The surface this minibinder covers on the Bacteroidota UPF0246 protein DXU93_07730 is made mostly of loops and helices, with a little strand. Its chemistry is mixed, with charged and polar side chains lying alongside nonpolar ones.

Target sequence: MKILLSPAKSLDYDQNINTPFTSEAHFLKEADYLAKKLQKMSKKKLGQLMHISESLSDLNHDRYQNWEAPTTLNENSKPAATVFTGEVYKGLDVSTFSDKDFENAQKDLLLLSGLYGVLKPMDLMYPYRLEMGTKWNVTPKKKNLYDYWGNKIAKFINEETKDDEVIVNLASNEYYKAVDKKTLKARVITPVFKDLKGDKFKVIMMYAKHARGAMARDIIQNQYQNIEDLKGYNVDGYTYNEEMSSENEWFFVR

Starting binder, 64 residues: MAERFKAMTIEELARFVLAEGRFSEASRVALKELRRRLFEEKGIEFPDSPDVLDLVYDFARELV

All structures and outcomes here come from structure prediction rather than measurement, and real binding may differ. Each design makes one replacement in the parent sequence, meaning the best sequence up to that point, and is compared with it.

## Design 1: F59E

F59E, in the binder's fourth helix, leaves predicted binding about the same. An aromatic ring gives way to a carboxylate, but neither version is placed reliably on the target, so there are no contacts to interpret. Phe59 stays.

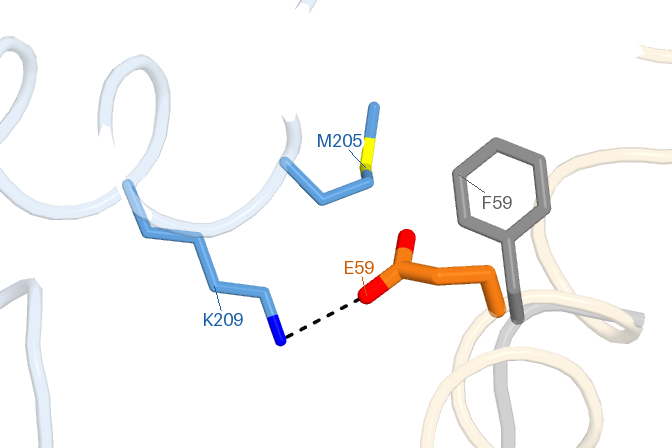
F59E with target Met205 and Lys209, showing the old side chain in gray, the new one in orange and target residues in blue. In every panel, a dashed line is a polar contact in that particular model; the text goes by what most predictions agree on, which may be fewer bonds.

## Design 2: I44L

With I44L, in a binder loop, the design ranks lower. Leucine has the size and nonpolar character of isoleucine but branches farther from the backbone. The binder's position is uncertain with either, so contacts cannot explain the difference, and Ile44 is kept.

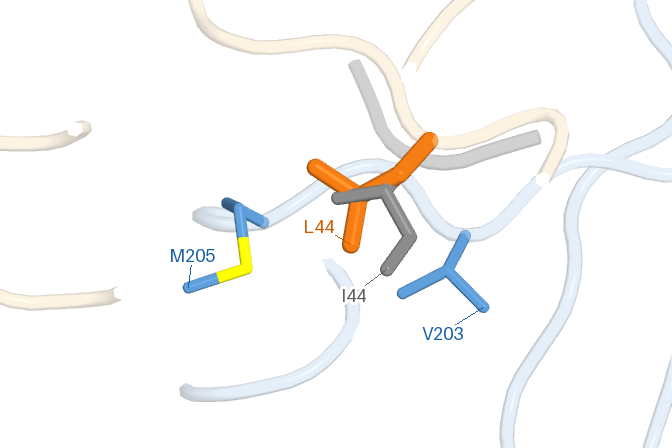
I44L with target Val203 and Met205.

## Design 3: R22E

The loop replacement R22E comes out behind in the prediction. It shortens the side chain and reverses its charge, but without a dependable binding arrangement before or after, neither change can be tied to a target residue. Arg22 remains.

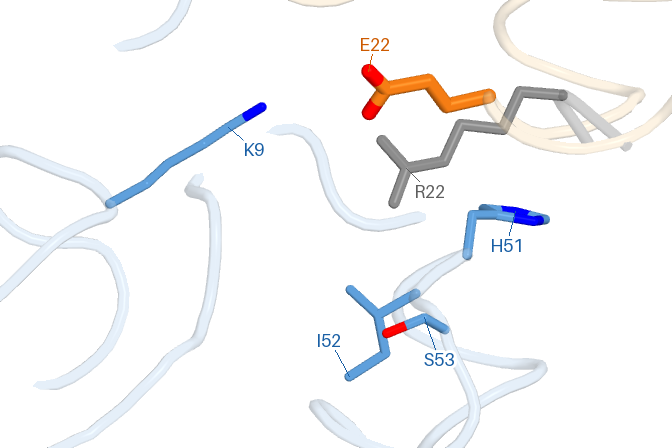
R22E with target Lys9, His51, Ile52 and Ser53.

## Design 4: Y57W

Y57W, in the fourth helix, is predicted to strengthen binding. With tyrosine the binder has no well-defined place on the target, whereas Trp57 rests against target His51. The larger indole probably offers that loop histidine a broader face, helping to settle the binder in one orientation. Trp57 enters the parent sequence.

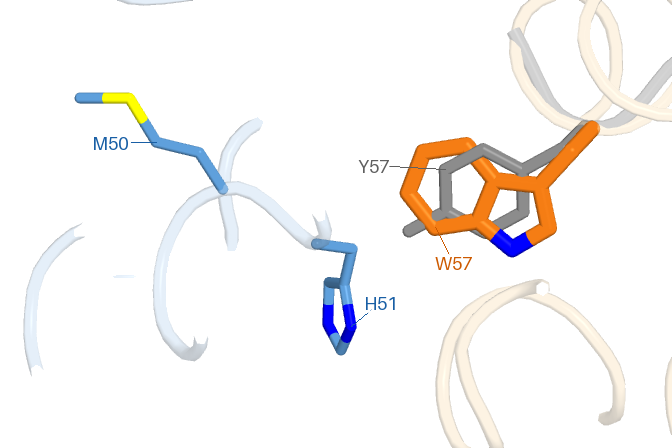
Y57W with target Met50 and His51.

## Design 5: P47L

P47L, in a binder loop, ranks far higher. Pro47 lies against target Met206, while Leu47 reaches Ile204 and Tyr207. A projecting aliphatic side chain seems to cover this nonpolar patch better than the compact proline ring, and freeing the backbone from that ring may also help. Leu47 is carried forward with Trp57.

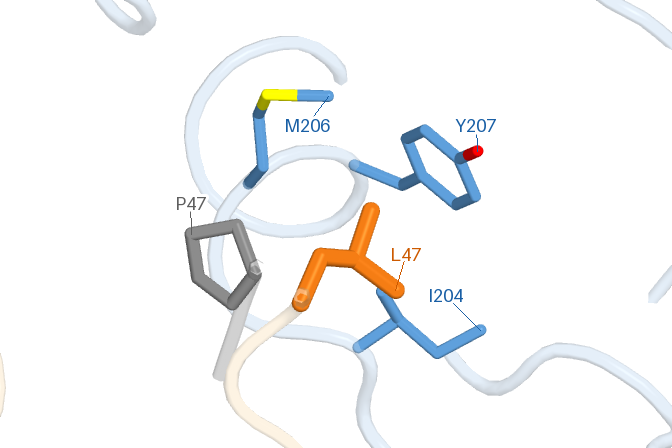
P47L with target Ile204, Met206 and Tyr207.

## Design 6: L18A

With L18A, in the second helix, predicted binding is greatly reduced. Leu18 only grazes target His51, yet with alanine the binder loses its defined placement. So small a contact hardly explains the loss. The leucine may instead support the binder's own packing, and it is retained.

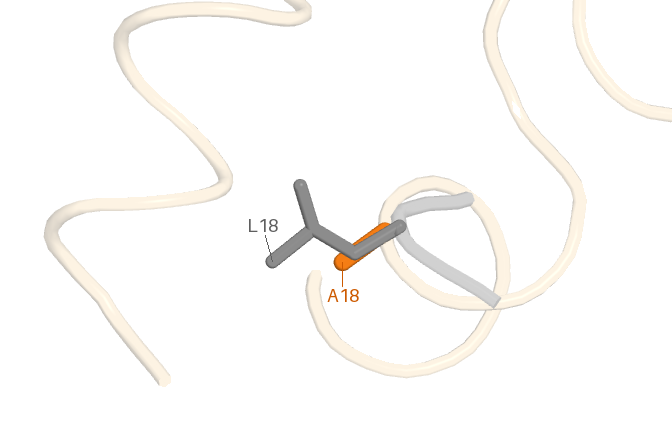
L18A, with no target residue near enough to be drawn.

## Design 7: L55D

L55D, in the fourth helix, comes out ahead in the prediction. Neither leucine nor aspartate keeps a steady contact with the target, but other contacts shift. Binder Arg22 now lies against target His51 and comes near the positive Lys9, while binder Arg61 is no longer close to that lysine.

The benefit therefore looks indirect, perhaps a small adjustment in how the binder sits that adds packing while trading one like-charge approach for another. Asp55 joins Trp57 and Leu47 in the parent sequence.

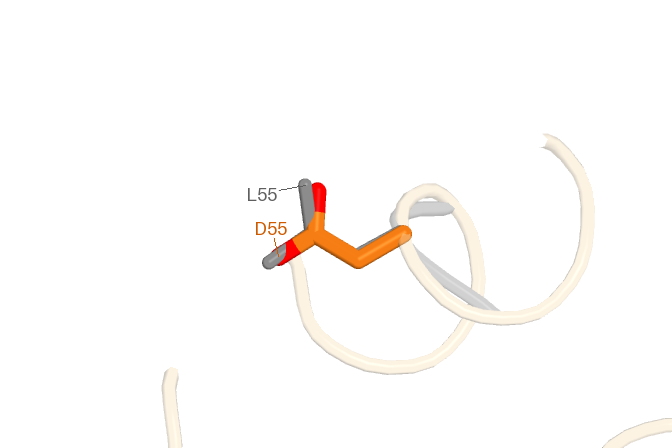
L55D, with no target residue close enough to show.

## Design 8: L53Y

The fourth-helix replacement L53Y ranks about level with the parent sequence. Neither side chain engages the target consistently, so the added ring and hydroxyl apparently have nothing to offer the interface. Leu53 stays.

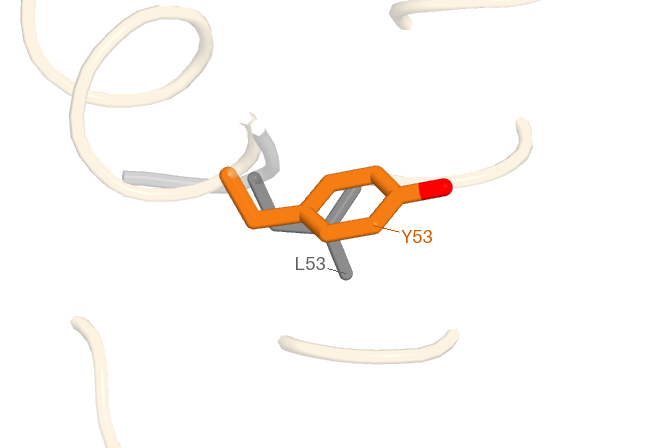
L53Y, with no target residue within drawing distance.

## Design 9: R61E

R61E, also in the fourth helix, is predicted to weaken binding sharply. Arg61 lies along target Glu131, Gly133 and Glu174 and forms a salt bridge with Glu174. With Glu61, the binder can no longer be placed with confidence. The likely cause is that the replacement both removes the bridge and points a negative charge at an acidic patch. Arg61 is kept.

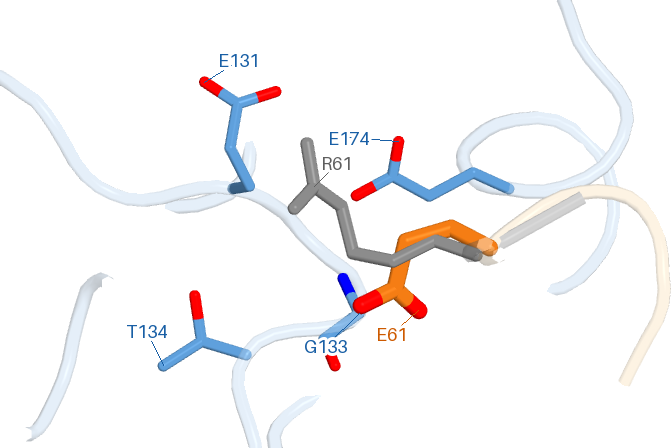
R61E with target Glu131, Gly133, Thr134 and Glu174.

## Design 10: R22H

R22H, in a binder loop, falls far behind in the prediction. Arg22 rests on target His51 and hydrogen-bonds to its backbone, despite the nearby positive charges of target Lys9 and Arg129. His22 keeps both interactions with His51 and avoids the like charges, so the local contacts do not explain the result.

Elsewhere, binder Glu45 loses its packing against target Ile204. Possibly the shorter side chain reaches His51 only at some cost to the fit of the rest of the binder. Arg22 stays.

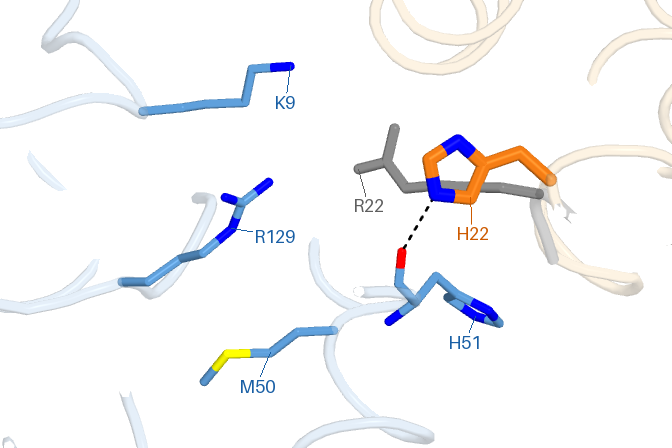
R22H with target Lys9, Met50, His51 and Arg129.

## Design 11: G43D

Predicted binding is essentially unchanged by G43D, in a binder loop. Gly43 makes a main-chain hydrogen bond with the backbone of target Val203. Asp43 preserves it and adds both packing and a salt bridge with Lys202. An ion pair with a flexible lysine may barely repay the cost of shedding water, which would explain why the extra contact brings no clear gain. Gly43 remains.

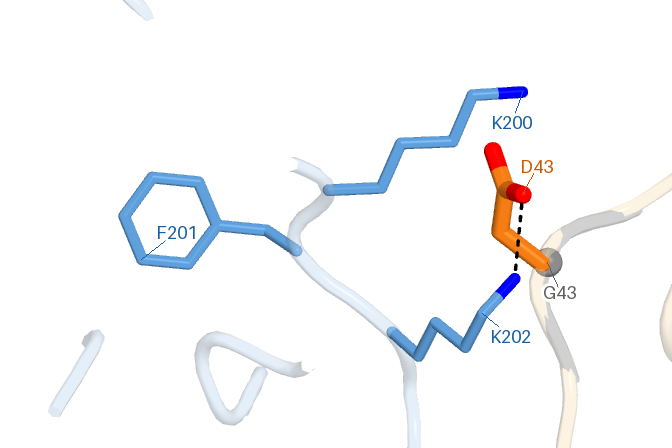
G43D with target Lys200, Phe201 and Lys202.

## Design 12: D58Q

The design carrying D58Q, in the fourth helix, ranks lower. Asp58 forms a salt bridge with target Lys9, whereas neutral Gln58 finds no lasting partner. Binder Glu62 also loses its packing against target Glu174, and the backbone of binder Val64 loses its hydrogen bond to Lys177. This salt bridge seems to help hold the binder's C-terminal end on the target, and Asp58 is retained.

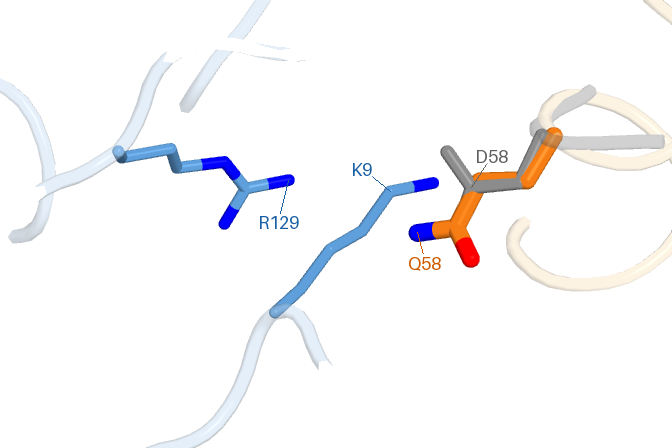
D58Q with target Lys9 and Arg129.

## Design 13: E62M

With E62M, near the end of the fourth helix, predicted binding is much reduced. Glu62 fits against target Ser172, Asn173 and Glu174, hydrogen-bonding to the serine and to the backbone of the other two. Met62 keeps only packing against Asn173. Binder Arg61 also stops packing against Glu174, and the bond from binder Val64 to Lys177 disappears.

The carboxylate probably caps the start of a target helix, where backbone NH groups need acceptors. Methionine cannot fill that role, and relieving the like-charge approach to Glu174 evidently does not compensate. Glu62 stays.

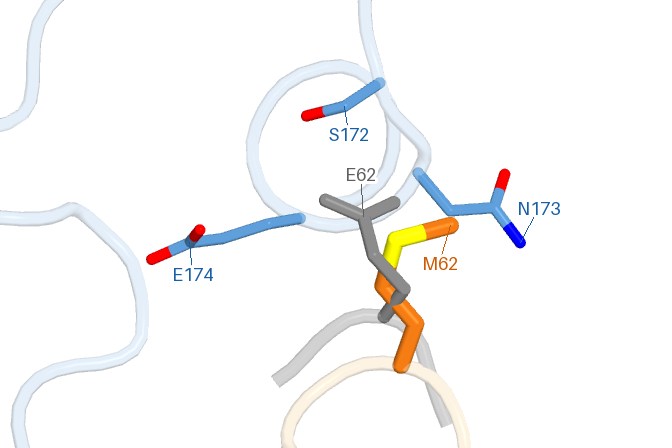
E62M with target Ser172, Asn173 and Glu174.

## Design 14: F46S

F46S, in a binder loop, ranks far lower. Phe46 sits against target Met205, and with serine the complex has no reliable arrangement. A small polar side chain cannot cover a methionine as a phenyl ring does, and the ring may also brace the binder's loop. Phe46 is kept.

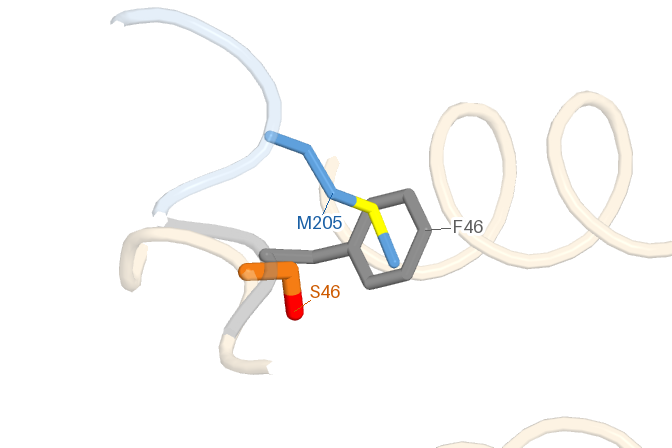
F46S with target Met205.

## Design 15: R22N

The loop replacement R22N is predicted to weaken binding greatly. Where Arg22 packs against target His51 and bonds to its backbone, Asn22 merely brushes that residue. Glutamate, histidine and asparagine all fare worse than arginine here, which suggests that its long reach and guanidinium group together outweigh any repulsion from target Lys9 and Arg129. Arg22 remains.

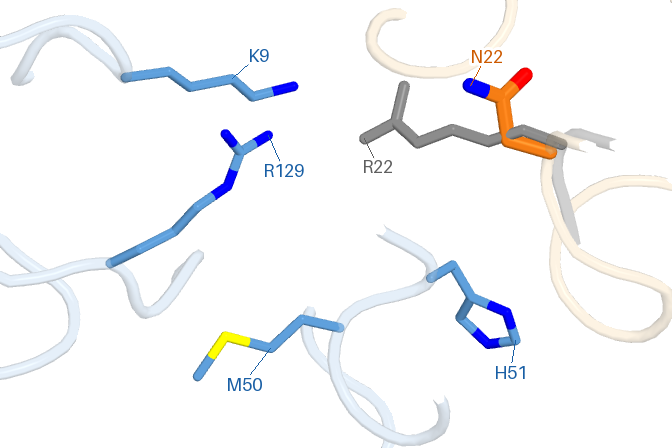
R22N with target Lys9, Met50, His51 and Arg129.

## What the target wants from a binder

The best design overall is P47L+L55D+Y57W, which ranks far above the starting binder and has a confidently predicted interface.

Final sequence: MAERFKAMTIEELARFVLAEGRFSEASRVALKELRRRLFEEKGIEFLDSPDVLDDVWDFARELV

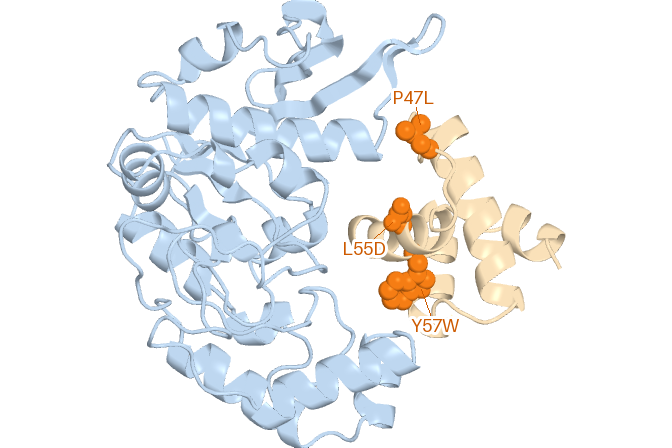
The whole final complex, with the target in pale blue, the binder in pale orange and the side chains changed by P47L+L55D+Y57W as orange spheres.

Along target residues 202 to 207, the predictions favor a loop that combines backbone pairing with large nonpolar side chains. Binder Gly43 and Glu45 make main-chain hydrogen bonds with Val203, and Glu45 also pairs with the Met205 backbone and forms a salt bridge with Lys197. Binder Ile44, Phe46 and Phe59 gather around Met205, Phe39 meets Lys202, and Leu47 covers Ile204, Met206 and Tyr207 in the final complex.

At target His51, they favor tryptophan at binder position 57 and arginine at 22, with binder Phe23 lying against the neighboring Ile52 and Ser53. On the polar part of the site, they favor matched charges and hydrogen bonds from the binder's fourth helix: Asp58 for Lys9, Arg61 for the acidic patch of Glu131 and Glu174, and Glu62 for Ser172 and the backbone just beyond it. Binder positions with little or no direct contact also count, with leucine preferred over alanine at 18 and aspartate over leucine at 55.

The predictions argue against shrinking binder Leu18 or Phe46, shortening Arg22, reversing the charge of Arg61, or removing the carboxylates at 58 and 62. They offer no clear reward for a tyrosine at 53 or an extra salt bridge from 43.